Student: Which surface does this nanobody cover on its target, the GSKIP domain-containing protein from Triatominae?

The target is: MDDNSPEHDWRAEAAAVVQDVQELVKDISVSSDLQSSNKVIFLNLTTLENNSFTVELSTLGFRIVGSAHNSVNEITSYDQHYYDTPYALLSKVSQSFHERLSSCLAEKLLALGE

The starting binder is: EVQLVESGGGLVQPGGSLRLSCAASGFLIKFYLMSWVRQAPGKGLEWIGRITPEGDTDYNPSLKSLVTISRDNSKNTLYLQMNSLRAEDTATYYCARLPLLYSLLPGNDIDAMQYWGQGTTVTVSS

Tutor: It covers parts of the helices near both ends of the target chain, plus a patch of strands, loops and helix around L57–F62 and D84–Y87. Numbering is sequential along each chain, with no antibody scheme. Structures and binding effects alike are computed, not measured, and may be mistaken.

Student: What does P106→A in the binder's CDR3 do?

Tutor: Predicted affinity falls sharply. The proline rests against target L109, and the mutant cannot be placed reliably. Proline's rigid ring may also hold the loop in shape.

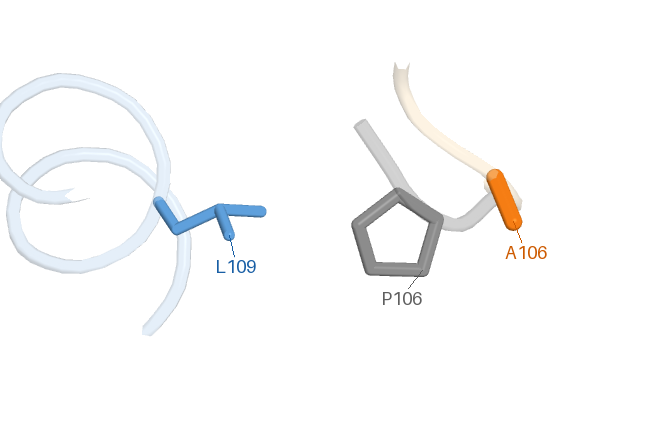
P106→A beside target L109, with the old side chain gray, the new one orange and target residues blue. Here and below, any dashes link polar atoms that lie close in one sampled model; the text counts only contacts that most of the models share.

Student: And Y32→L/L104→D?

Tutor: Predicted binding is much weaker. In CDR1, Y32 hydrogen-bonds to target E13 and touches A16, while CDR3's L104 meets target Y87, L101 and L105. No dependable structure emerges, but leucine lacks tyrosine's hydroxyl, and aspartate brings charge to a greasy patch. Either could be responsible.

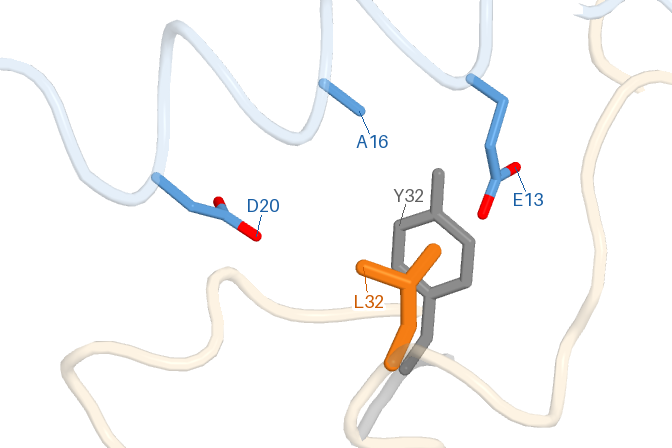
Y32→L with target E13, A16 and D20.

Student: What about F31→L in CDR1?

Tutor: Predicted affinity is lower. F31 lies against target L57, G61 and F62. Leucine's placement is uncertain, though it probably covers that surface less well than a flat ring.

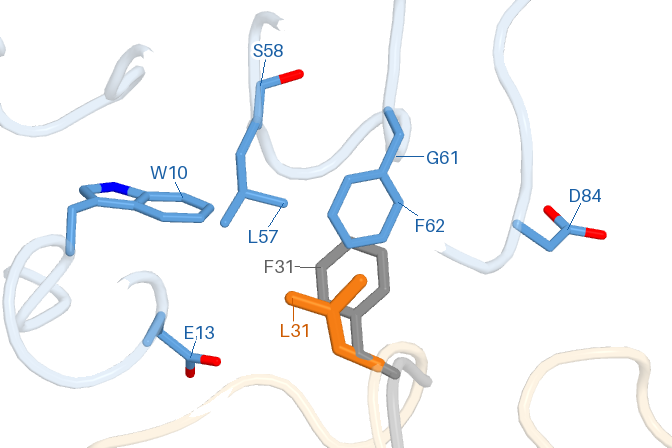
F31→L with target residues including L57, G61 and F62.

Student: How does L100→I/Y102→W in CDR3 fare?

Tutor: The modelled interaction gets weaker. Binder L100 sits on target T85, P86 and Y87, and binder Y102 on target K108. Altered branching or the larger ring might fit poorly, but there are no trustworthy new contacts to judge by.

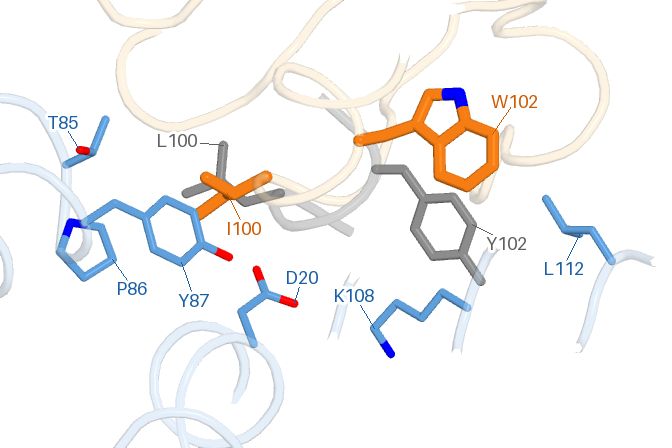
L100→I/Y102→W with target T85, P86, Y87 and K108.

Student: And L104→D/D109→G?

Tutor: The pair is predicted to be very harmful, leaving the binding position unresolved. It again puts charge where leucine meets hydrophobic target residues, and removes the aspartate that touches target L112. L104→D is a plausible culprit, but neither mutant isolates it.

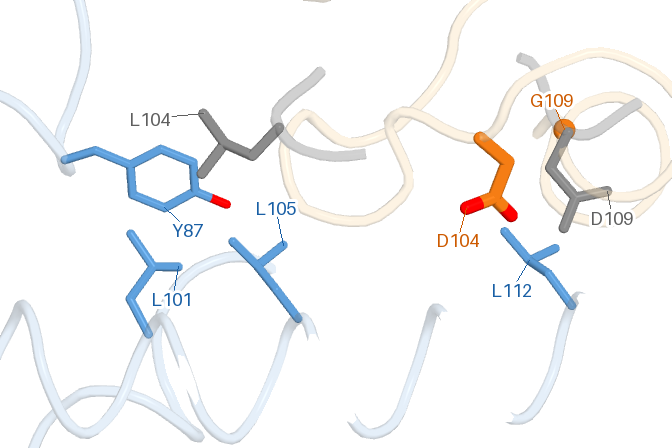
L104→D/D109→G laid onto the earlier design's pose, with target Y87, L101, L105 and L112.

Student: What happens with L101→H/L105→F in the binder's CDR3?

Tutor: Predicted affinity is far lower. Binder L101 contacts target Y87, L105 and K108, and its backbone hydrogen-bonds to Y87. Binder L105 lies against target L105 and L109. Either ring could disturb this packing, though the mutant has no clear arrangement.

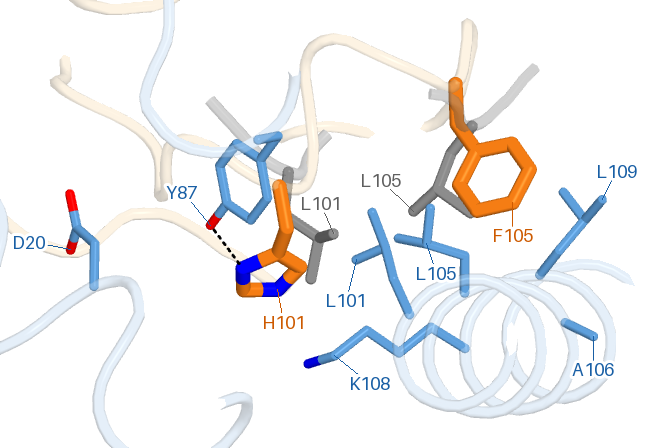
L101→H/L105→F with target Y87, L105, K108 and L109.

Student: And L105→F alone?

Tutor: Predicted binding is again much weaker, with no reliable placement. Phenylalanine may be too bulky for the spot beside target L105 and L109. Since this mutation suffices for a large loss, the histidine's effect remains unknown.

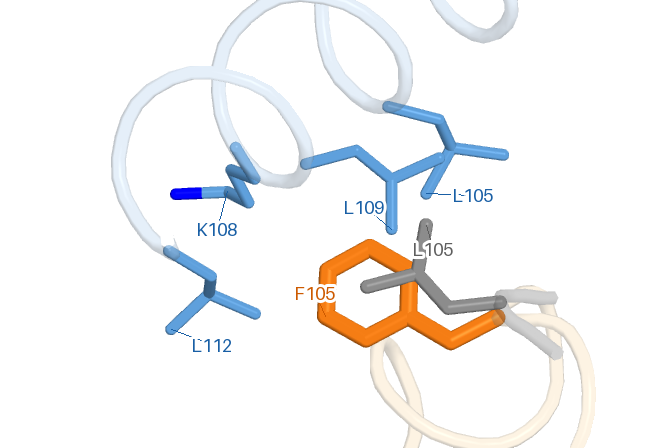
L105→F with target L105, K108, L109 and L112.

Student: What does P53→L do in CDR2?

Tutor: Predicted affinity falls steeply. P53 touches target T85, and where leucine would sit is unclear. It might crowd that contact or loosen the loop.

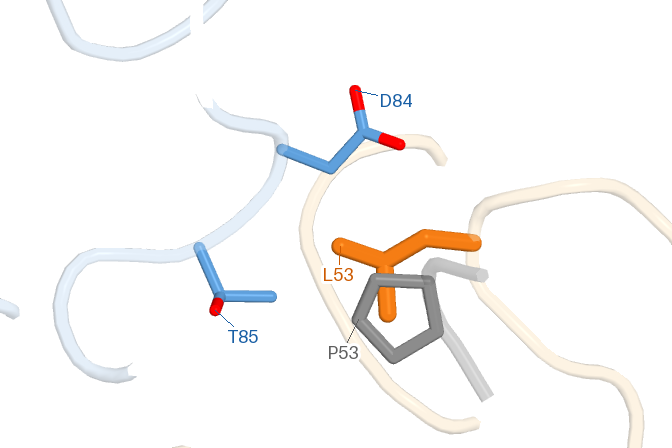
P53→L with target D84 and T85.

Student: How about the binder's L105→R?

Tutor: The modelled interaction gets much weaker, and no convincing complex forms. A long, charged side chain presumably suits target L105 and L109 poorly. Together with the phenylalanine result, this suggests that both shape and hydrophobicity matter here.

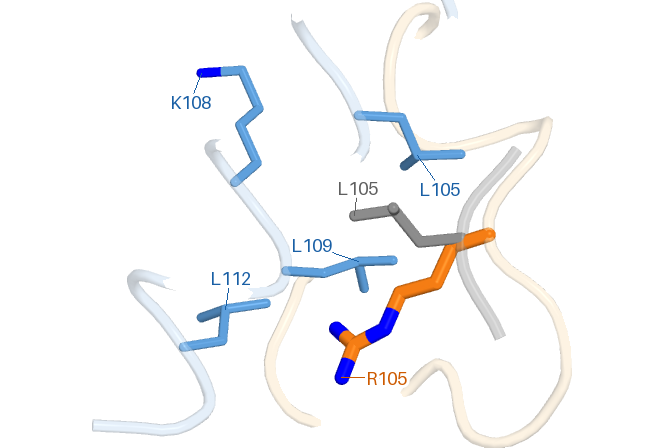
L105→R with target L105, K108, L109 and L112.

Student: And F27→S/L101→G?

Tutor: This is predicted to be very harmful. CDR1's F27 only grazes target H8 and E13, whereas glycine deletes the side chain lying against target Y87, L105 and K108. Lost packing is plausible, but F27 could support its own loop, and the mutant's geometry is too uncertain to decide.

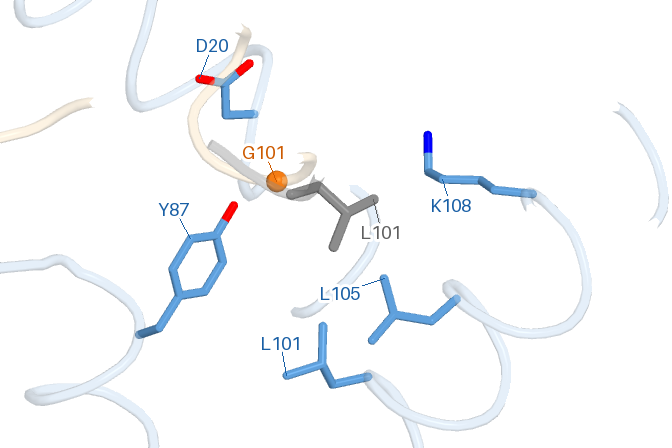
L101→G with target Y87, L101, L105 and K108.

Student: What about the binder's L101→I?

Tutor: Predicted affinity rises, making this the best design so far. Isoleucine keeps the backbone hydrogen bond to target Y87 and the contacts with L105 and K108, while trading packing on Y87 for target L101. Branching nearer the backbone may suit this hydrophobic helix face. Elsewhere, binder L28 gains a backbone hydrogen bond to target E13, and binder D109 leaves target L112.

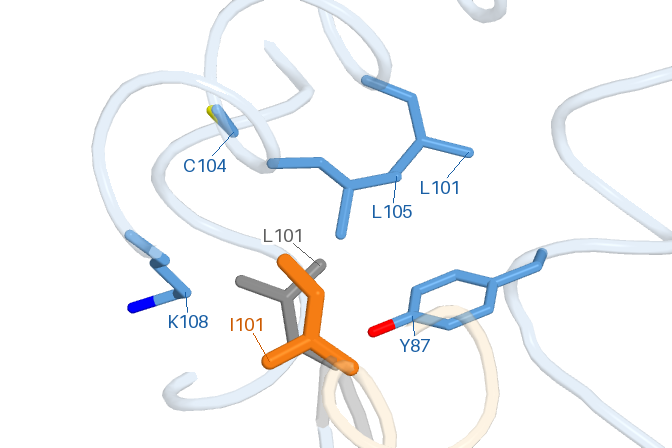
L101→I with target Y87, L101, C104, L105 and K108.

Student: Keeping I101, what does K30→E/L104→F do?

Tutor: Predicted binding is far weaker. CDR1's K30 hydrogen-bonds to the backbone of target T59, and glutamate cannot donate such a bond. Phenylalanine might also crowd target Y87, L101 and L105. Without a credible structure, both explanations stay open.

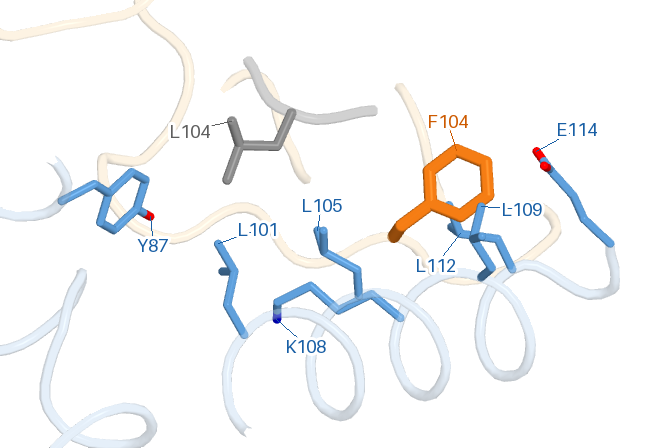
L104→F laid onto the earlier design's pose, with target Y87, L101 and L105.

Student: And F31→Y?

Tutor: Predicted affinity is much lower. The new contacts are uncertain, but the site at target L57, G61 and F62 may lack room or a partner for the hydroxyl. Given leucine's result too, it seems to prefer a plain aromatic ring.

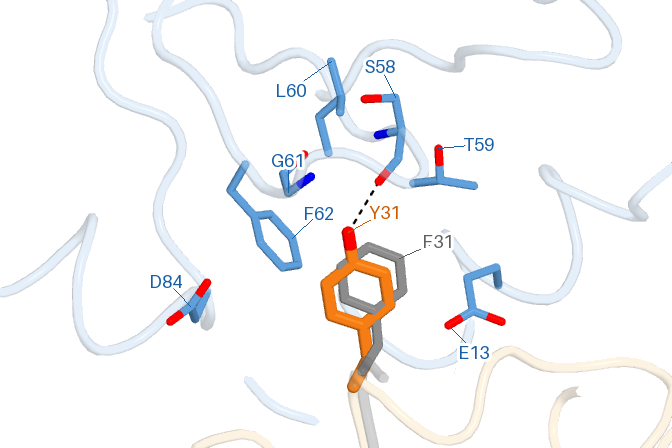
F31→Y with target residues including S58, G61 and F62.

Student: How does K30→R fare?

Tutor: The modelled interaction gets stronger, so R30 joins I101 in the best design so far. Arginine keeps the hydrogen bond to target T59's backbone, adds one to L60's, and forms a salt bridge with D84. Its broad, positive tip probably lets it span both target loops. Binder I101 meanwhile loses touch with target L101.

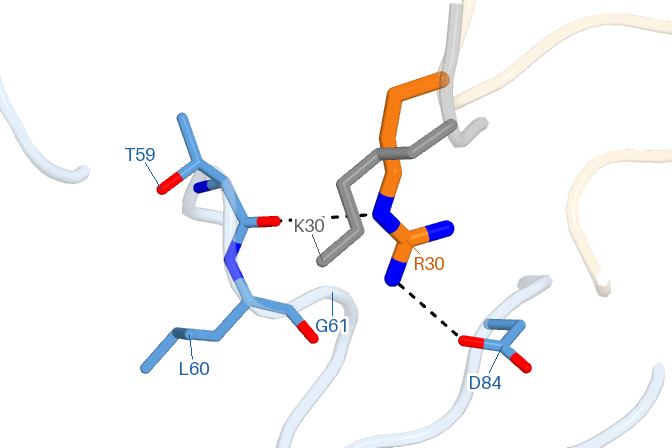
K30→R with target T59, L60, G61 and D84.

Student: What about Y102→F/D109→N on that design?

Tutor: Predicted affinity is about the same, so neither mutation is kept. Y102 touches target K108 and L112 here, while phenylalanine touches target L105 and L112. Binder position 109 makes no lasting contact either way. Binder I101 gains target L101 and C104, but binder F31, Y32 and L104 lose target W10, A16 and Y87, respectively. The gains and losses may cancel.

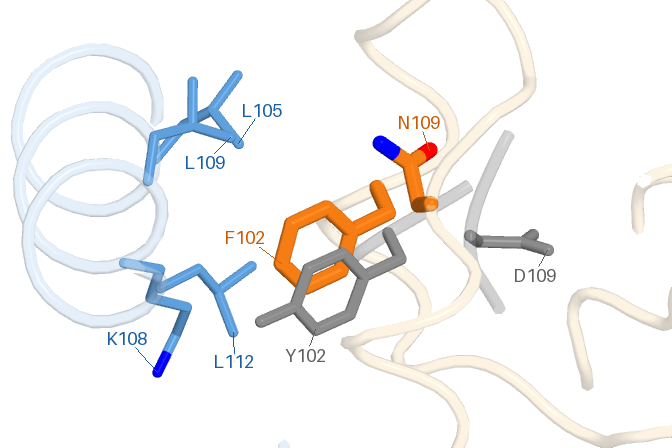
Y102→F/D109→N with target L105, K108, L109 and L112.

Student: What does R30→H/I101→L do?

Tutor: Predicted affinity falls sharply, so the binder keeps R30 and I101. The mutant's position on the target is uncertain, but histidine, shorter and mostly uncharged, probably cannot match arginine's salt bridge with target D84 or its hydrogen bonds to the T59 and L60 backbone. Returning to leucine also undoes the earlier change beside target Y87, L105 and K108, so both mutations may contribute.

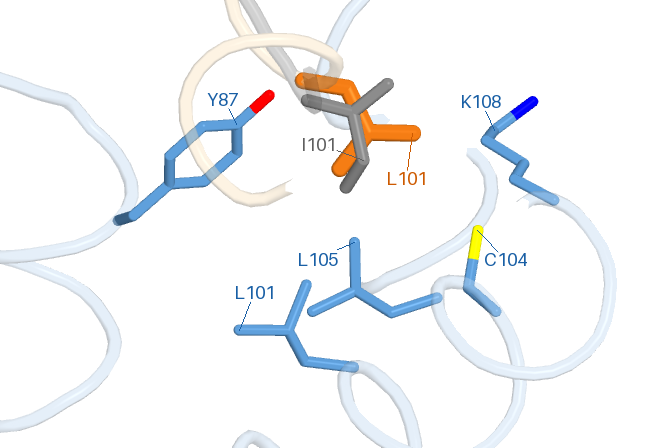
I101→L with target Y87, L101, C104, L105 and K108.

Student: And L98→A/Y102→F?

Tutor: Predicted affinity is higher, and both mutations are kept. F102 exchanges target K108 for L105 and L109 while retaining L112, a leucine surface that should suit a ring without a hydroxyl. The gains and losses elsewhere match those of Y102→F/D109→N. CDR3 position 98 has no stable target contact before or after, so contacts don't explain its role. Alanine might let the loop settle differently, but neither mutation can take the credit alone.

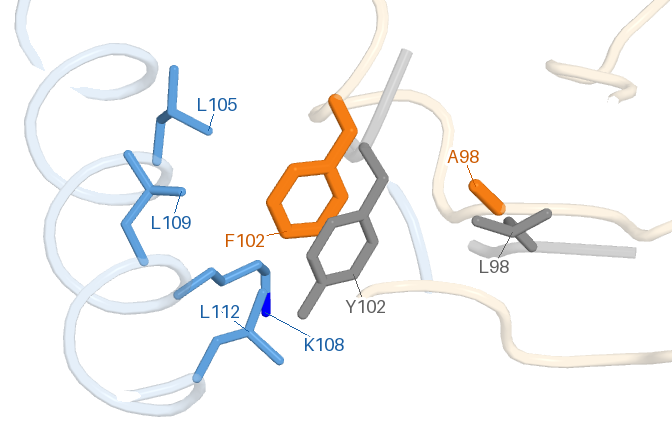
L98→A/Y102→F with target L105, K108, L109 and L112.

Student: Which design is best overall?

Tutor: The one carrying K30→R/L98→A/L101→I/Y102→F. Its predicted binding is much stronger than the starting design's, with moderate confidence in the modelled interface.

Its sequence is: EVQLVESGGGLVQPGGSLRLSCAASGFLIRFYLMSWVRQAPGKGLEWIGRITPEGDTDYNPSLKSLVTISRDNSKNTLYLQMNSLRAEDTATYYCARAPLIFSLLPGNDIDAMQYWGQGTTVTVSS

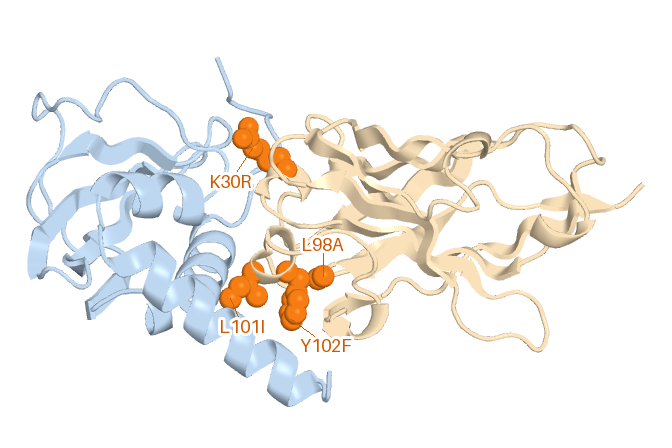
The final complex, with the target pale blue, the binder pale orange and side chains that differ from the start as orange spheres.

Student: So what does this target want from a binder?

Tutor: The predictions favor a hydrophobic CDR3 with closely fitted side chains. Binder I101, F102, L104 and L105 cover the helix face formed by target L101, C104, L105, L109 and L112, while binder L100 covers target T85 to Y87. F102 is favored in company with a small A98.

In CDR1, they favor arginine at 30 to reach target D84 and the T59 backbone, and phenylalanine at 31 against target L57, G61 and F62. Binder L28 and Y32 supply hydrogen bonds to target E13, though their separate worth is untested.

They favor keeping the binder's prolines at 53 and 106, and avoiding leucine or tyrosine at 31 and phenylalanine or arginine at 105. Glutamate or histidine at 30 and aspartate at 104 also look unfavorable, but that evidence comes only from paired mutations.